The target was a DUF5329 domain-containing protein from Pontibacter.

Target sequence: MKAYVLLNLTLCAAIISAQDCFAQANTLAITEISANQLSEDQKVAHLIQVVSKMEGAMFIRNGSEHSCRQAAEHLESKWEKHRNNVKTAQGFIEELASRSGLTGEPYKIRFADGSIKTTNEVLLLELKQLEQK

Starting minibinder sequence: GVEQLEQMKQAYLAYADYVKGAGLSEAGVREGRRILNAMFREIKALFLQLLRELKDPAERERARRVFQDLLQRIAAREEASHQ

Here is the predicted structure of the unmutated complex.
Amino acid sequence: MKAYVLLNLTLCAAIISAQDCFAQANTLAITEISANQLSEDQKVAHLIQVVSKMEGAMFIRNGSEHSCRQAAEHLESKWEKHRNNVKTAQGFIEELASRSGLTGEPYKIRFADGSIKTTNEVLLLELKQLEQK
Amino acid sequence: GVEQLEQMKQAYLAYADYVKGAGLSEAGVREGRRILNAMFREIKALFLQLLRELKDPAERERARRVFQDLLQRIAAREEASHQ
């Protein structure tokens, strides 16, 4: 009687522990997937925020100049439209932020000192610095 | 000349509108944009050639207006697709 009761309590505790570990593993996997996607979304949000704060710079698309706020809005719109197919901050830069889909012309930034860089090189450097922290 | 630049501009804009409005597959749109990129490179090359070769300032200014109109119409199309 006592040994049978103790064995049954031990088996029930083991079954409950295994079910808790399985549920915890599923929760951790879902949490890790969500954290990984959030990390890439956070990187993209950072890149767009950097663009939005480049006061005094002009963003050149197909020979037309845009403010930093207009450029950030443009990039945010492209990210939202393509996030099913473009999942990473690297992909965002390379596929969405680097050149016009219509003309193929690279996007460029003219800084207040008159220097010009491609948006691709500026954002890649920013992403590299972000990922080194 | 400048007349050729104007003709290439009109062909580009007509094809851009076709690619946008024809209900193409995703692959069809990608191919259409590849062709548009190539057409734009040819237009830009002709424009720069005309600026180097035309001696009449009025003709150079005509070429500039044609190319600037193309850029403005491209910008308008990109803004519309944005919204």

All structures and effects on binding were computed from predictions of the interface, not measured.

In trial 1, F40Y was a predicted winner for binding over the starting design. On the binder's second helix, F40 had rested against target T103 and E105, and tyrosine kept that packing while adding a hydroxyl. Elsewhere, binder E26 gained a hydrogen bond to target N85, and binder E78 a salt bridge to target R61, so the benefit may have been indirect. This variant became the incumbent, the design on which further changes were made.

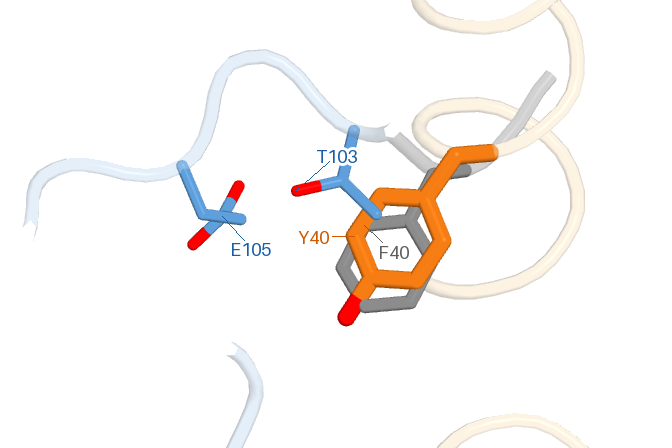
F40Y beside target T103 and E105, with the old side chain in gray, the new one in orange and the target's residues in blue. Dashes in these pictures mark polar contacts in a single prediction; the description keeps to bonds found in a majority of the models.

In trial 2, the Y12N variant was predicted to perform far worse than the incumbent. Y12, on the binder's first helix, had hydrogen-bonded to the backbone of target L102. With asparagine there, the binder could not be placed reliably. Asparagine can also donate a hydrogen bond, but it probably lacked the reach and bulk of the ring.

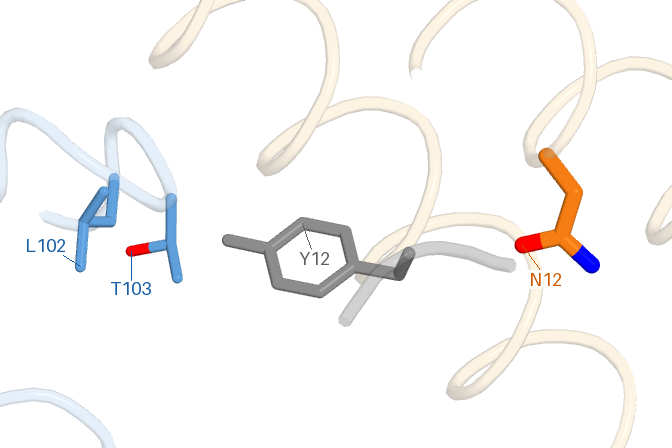
Y12N laid onto the earlier design's pose, near target L102 and T103.

For E79A, in trial 3, predicted binding held steady. E79, on the binder's third helix, had formed a salt bridge with target R61, whereas alanine made no lasting contact. The charge pair appeared dispensable, as salt bridges open to water often are. The incumbent kept E79.

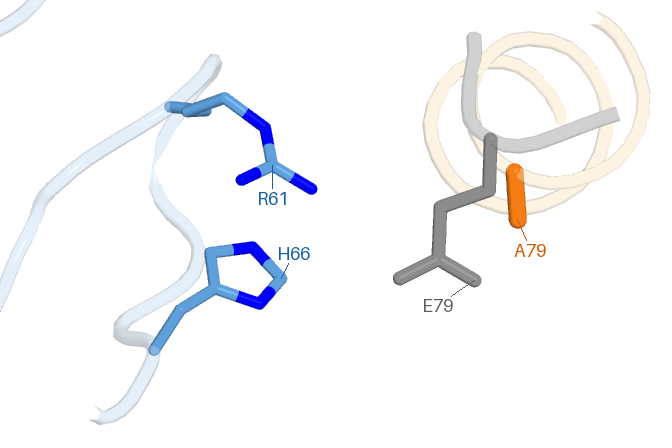
E79A with target R61 and H66.

Judged against the incumbent, R33L in trial 4 improved predicted binding. On the second helix, R33 had lain against target G101, while leucine only grazed G101 and L102. The backbone of binder H82 also gained a hydrogen bond to the target's own H82. A nonpolar side chain may have suited the surroundings of target L102 better than a charged one, although such light contact explained little. L33 was carried forward.

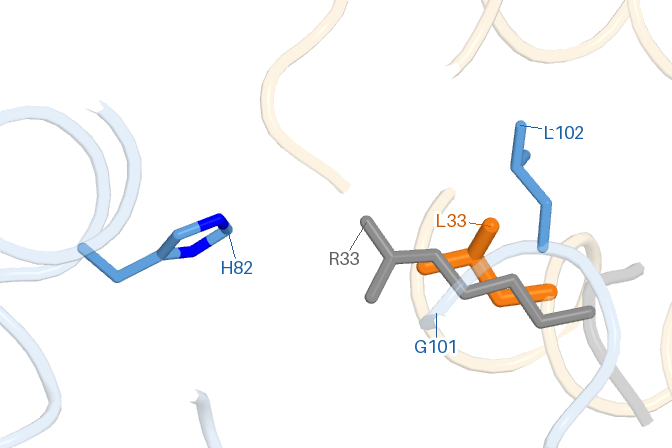
R33L with target H82, G101 and L102.

In trial 5, L36R+E79R greatly weakened modelled binding. Binder L36, on the second helix, had brushed target L102, and binder E79 had paired with target R61; the variant had no dependable placement. One arginine put a charge near a nonpolar residue, and the other set like charges together. Since simply removing E79 had been tolerated, either new charge was a likelier cause than the lost salt bridge.

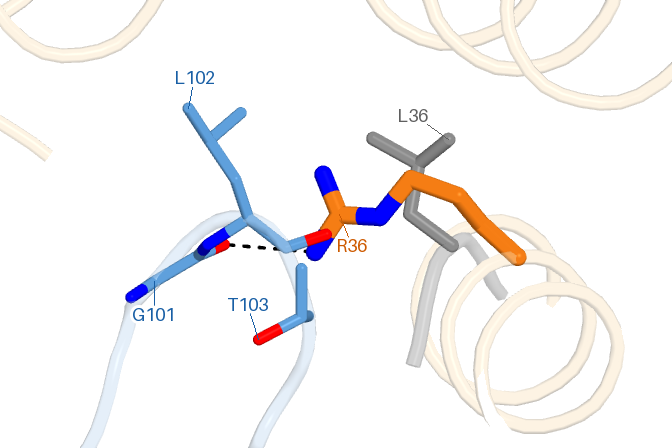
L36R with target G101, L102 and T103.

Trial 6 repeated Y12N, now alongside L33, and it was again a heavy loser for predicted binding. The tyrosine that had reached the backbone of target L102 was gone, and no convincing complex emerged. Leucine at binder position 33 evidently did not compensate.

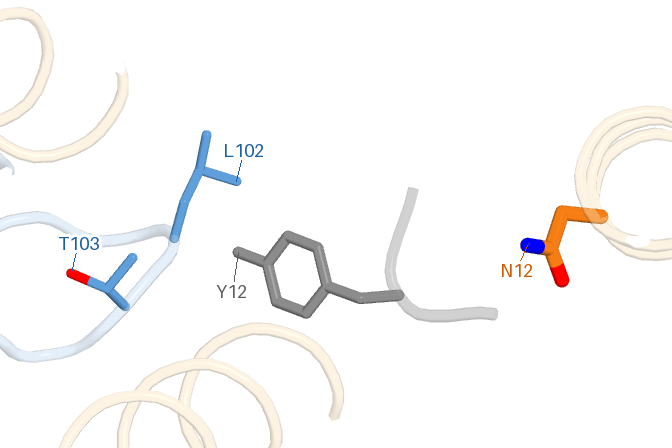
Y12N superimposed on the earlier design's pose, with target L102 and T103.

In trial 7, the Y40T+Q83H variant was computed to perform far worse than the incumbent. Binder Y40 had covered target T103 and E105. Q83, at the binder's tail, had made backbone hydrogen bonds to target K78 and G101 and leaned on L102. The variant's position on the target was uncertain. Threonine offers much less packing surface than tyrosine and is less suited to a helix, but its effect could not be separated from that of the histidine.

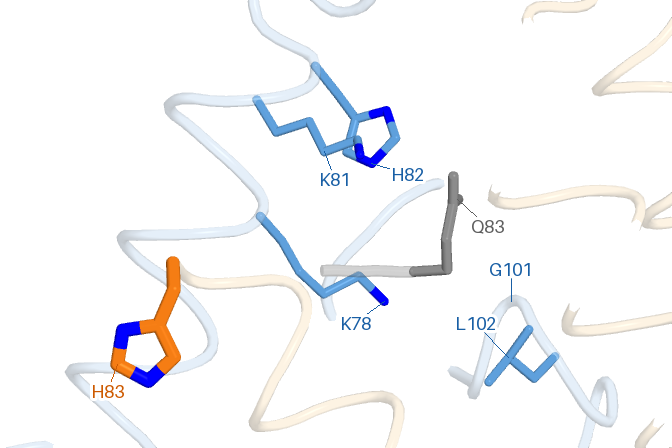
Q83H laid onto the earlier design's pose, among target K78, K81, H82, G101 and L102.

For N37H+E78L, in trial 8, predicted binding was far lower. On the binder's second helix, N37 had hydrogen-bonded to the backbone of target T103 and G104. On the third, E78 had paired with target R61, hydrogen-bonded to S100 and Y107, and packed against H74 and Y107. With both polar side chains replaced, no trustworthy arrangement was found, and this trial alone could not apportion the loss.

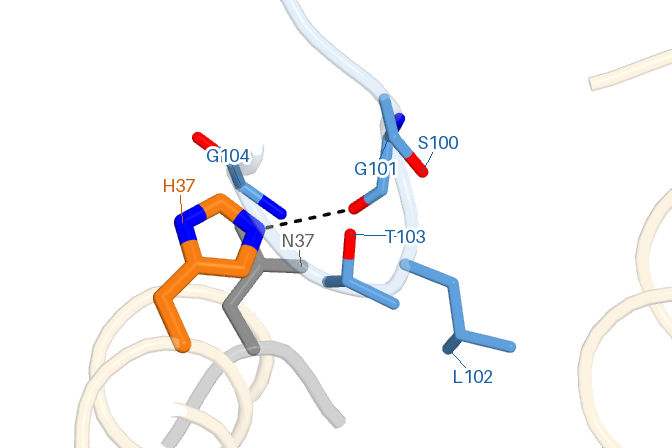
N37H beside target residues S100 through G104.

Judged against the incumbent, N37A+H82G in trial 9 made little difference to predicted binding. Alanine gave up the hydrogen bonds of N37 and only skimmed target L102, T103 and G104. In the binder's tail, glycine lost the packing against target S77, K78 and K81 but kept the backbone bond to target H82. Smaller shifts included binder E78 losing its bond to target Y107 and settling against L102. Neither replaced side chain seemed essential, and the incumbent stood.

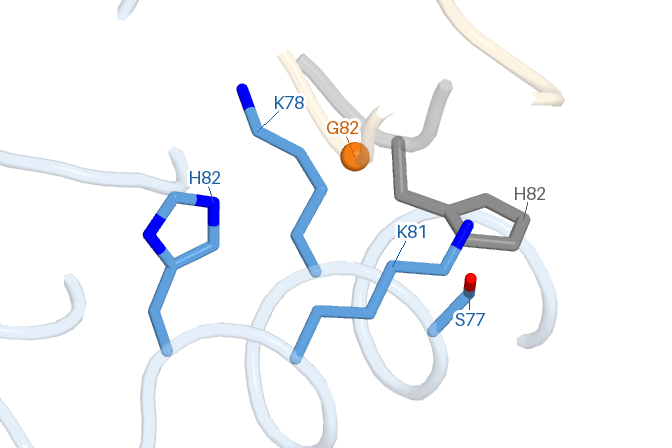
Binder H82G with target S77, K78, K81 and H82.

In trial 10, L71Y+A75I sharply weakened computed binding. On the third helix, tyrosine lay against target N62 as leucine had, and isoleucine pressed on target S64, which alanine had hardly reached. Binder L33 also gained packing against target L102. These contacts did not explain the loss, although added bulk may have fitted poorly against this polar target loop.

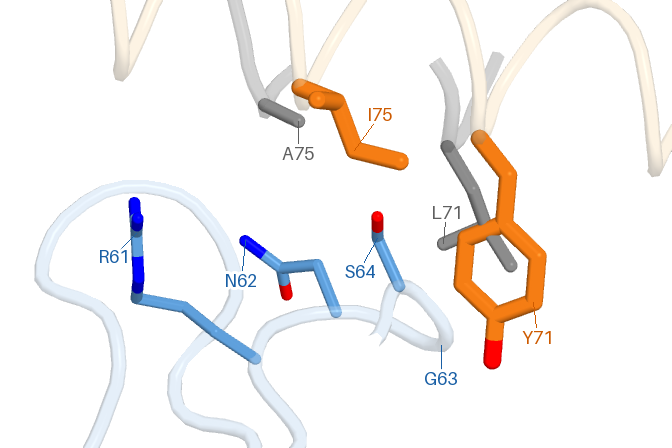
L71Y+A75I with target R61, N62, G63 and S64.

In trial 11, K44E+I74R was a predicted loser by a wide margin. K44, on the binder's second helix, had formed a salt bridge with target E105, and I74, on the third, had nestled against target N62, L102 and T103. The variant could not be positioned with confidence. Repulsion between glutamates, a charge forced into a packed site, or both could have been responsible.

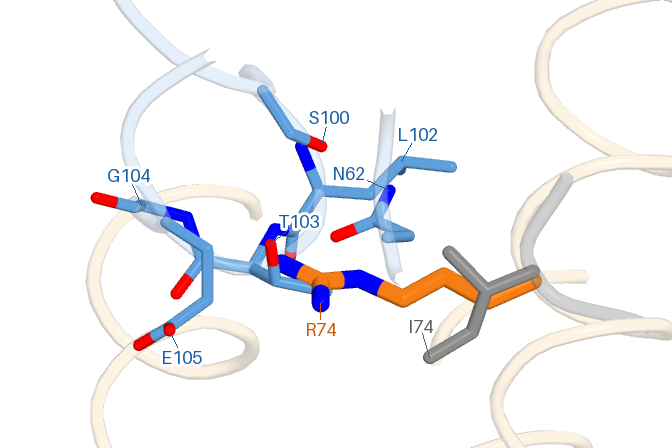
I74R laid onto the earlier design's pose, near target N62, L102 and T103.

In trial 12, the H82G+Q83V variant was predicted to perform on par with the incumbent. The binder's tail lost its packing and its backbone hydrogen bonds to target K78, H82 and G101, retaining only glancing contacts. Binder E78 again traded its bond to target Y107 for packing against L102. The tail therefore seemed to contribute little despite its many contacts. Neither change was kept.

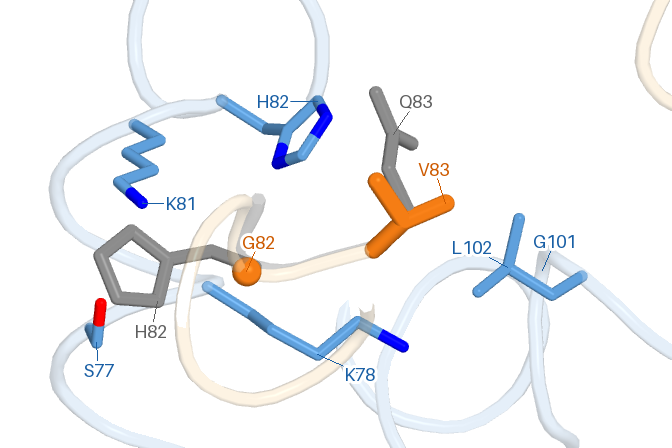
Binder H82G+Q83V with target S77, K78, K81, H82, G101 and L102.

For A75N, in trial 13, predicted binding was higher. Where alanine had scarcely met target S64, asparagine hydrogen-bonded to N62, S64 and the backbone of R61. Its compact amide can both donate and accept hydrogen bonds, which plausibly matched this polar loop. Nearby, binder E78 exchanged its salt bridge with target R61 for packing against R61 and S100 and a hydrogen bond to H74. The variant became the incumbent.

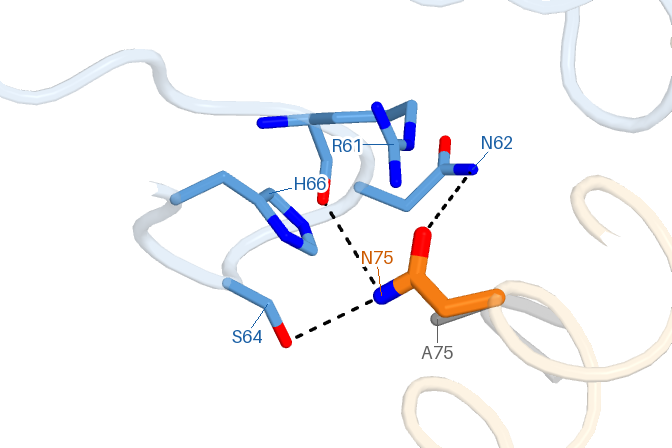
A75N with target R61, N62, S64 and H66.

Judged against that incumbent, K20L+L71Q in trial 14 improved modelled binding. On the first helix, K20 had made no persistent contact, but leucine packed against target L102, as binder L33 now did too, while binder Q83 ceased to. Glutamine at position 71 preserved the contact with target N62. Nonpolar cover for L102 and a polar neighbor for N62 both made chemical sense, but neither was tested alone. Both changes were carried forward.

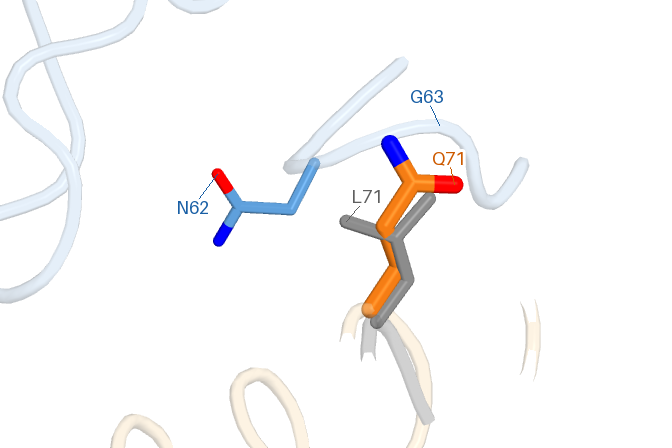
L71Q with target N62 and G63.

In trial 15, N75Y weakened predicted binding. Tyrosine packed against and hydrogen-bonded to target R61 and H66, but gave up the bonds to N62 and S64. Binder S81 also lost its backbone bond to target K81. The larger side chain's new contacts apparently did not make up for the close fit of asparagine.

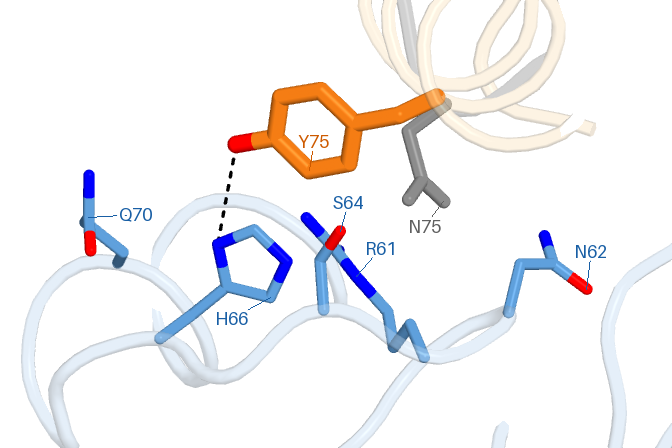
N75Y with target R61, N62, S64, H66 and Q70.

In trial 16, N37H alone was neutral for predicted binding. Histidine hydrogen-bonded to the target backbone at G101 and G104, in place of T103 and G104, and lay along L102 through G104. Binder Q83 regained its packing against target L102. The incumbent kept N37, but this tolerance pointed to E78L as the likelier source of the loss in trial 8.

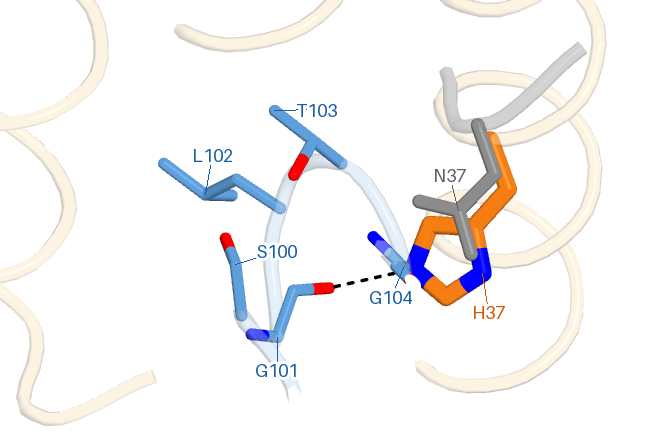
N37H with target S100, G101, L102, T103 and G104.

In trial 17, the R77I+E78L variant was predicted to perform far worse than the incumbent. On the third helix, isoleucine packed against target L102, which R77 had only brushed. Leucine at position 78 rested against target R61, H74 and L102 but could not reproduce glutamate's hydrogen bonds to N62, H74, S100 and Y107. Binder L20 also lost its packing against target L102, and binder S81 its bond to target K81. Together with trial 8, this suggested that the polar network of E78 mattered, although E78L was never tested alone.

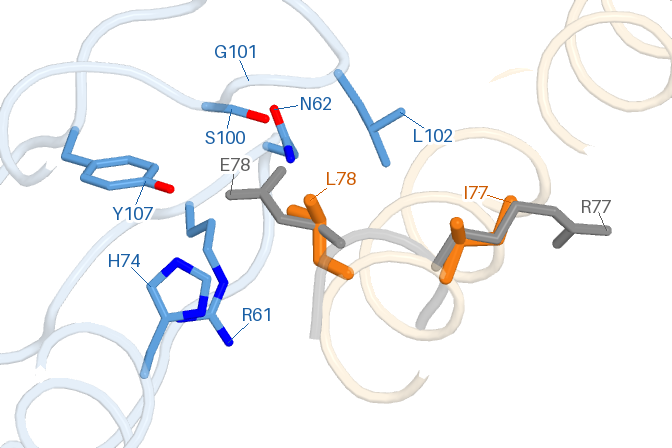
R77I+E78L with target R61, N62, H74, S100, L102 and Y107.

For Y12F, in trial 18, computed binding was about the same. Phenylalanine lost the hydrogen bond to the backbone of target L102 and touched that residue only lightly. Set beside Y12N, this implied that the ring mattered more than the hydroxyl, perhaps by supporting the binder's own fold. The incumbent retained Y12.

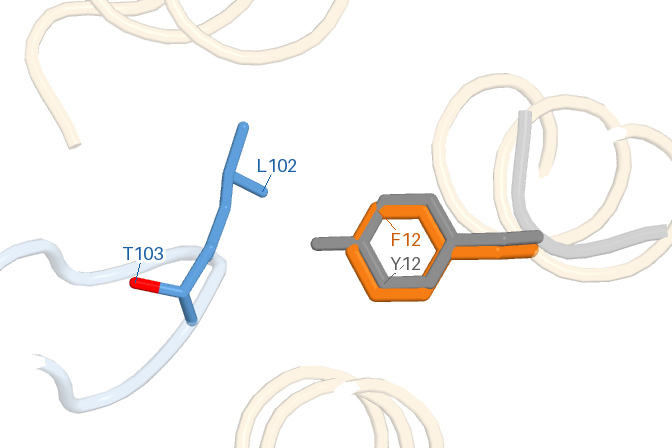
Y12F with target L102 and T103.

Judged against the incumbent, N75F in trial 19 diminished predicted binding. Phenylalanine leaned on target R61 but could not make asparagine's hydrogen bonds to the loop. Binder E78 regained its salt bridge with target R61 and lost its bond to H74. As with tyrosine, ring packing seemed a poor substitute for a small amide, and N75 stayed.

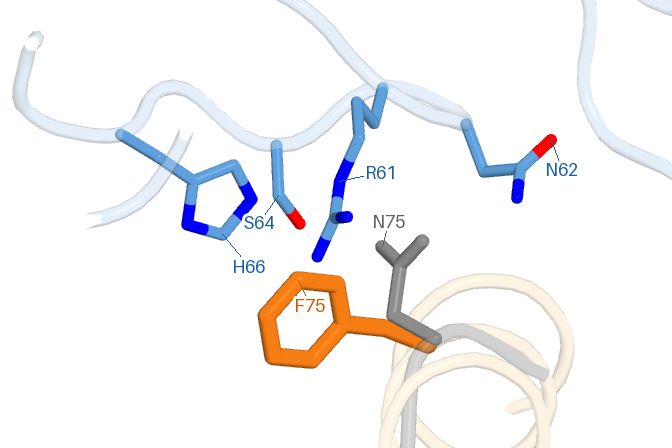
N75F with target R61, N62, S64 and H66.

The best design overall was that of trial 14, carrying K20L+R33L+F40Y+L71Q+A75N. It ranked far above the start in predicted binding, and its interface was modelled with confidence.

Final sequence: GVEQLEQMKQAYLAYADYVLGAGLSEAGVREGLRILNAMYREIKALFLQLLRELKDPAERERARRVFQDLQQRINAREEASHQ

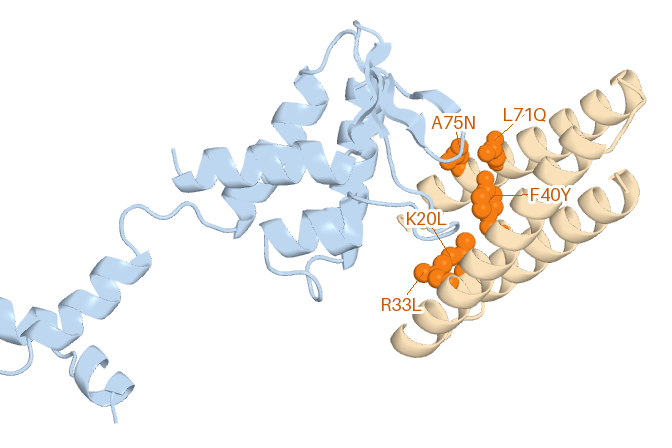
The whole final complex, with the target in pale blue, the binder in pale orange and the side chains that differ from the start as orange spheres.

The predictions favored a binder that surrounded the target loop from S100 to E105 with nonpolar and aromatic side chains: leucines at binder positions 20 and 33, tyrosine at 40, isoleucine at 74, and tyrosine or phenylalanine at 12. Binder K44 complemented target E105. Toward the target's polar groups they favored hydrogen bonding, with binder N75 engaging the loop from R61 to S64, binder Q71 alongside, and binder E78 linking target N62, H74, S100 and Y107. The evidence for positions 20, 44, 71, 74 and 78 came only from paired changes. Binder position 37 tolerated alanine or histidine, 79 tolerated alanine, and the tail tolerated smaller residues.

The predictions disfavored asparagine at binder position 12 and aromatic rings at 75. They also disfavored the pairs that put arginine near target L102 while reversing a salt-bridge charge, enlarged 71 and 75 together, replaced Y40 with threonine alongside Q83H, or traded the hydrogen bonds of E78 for leucine packing.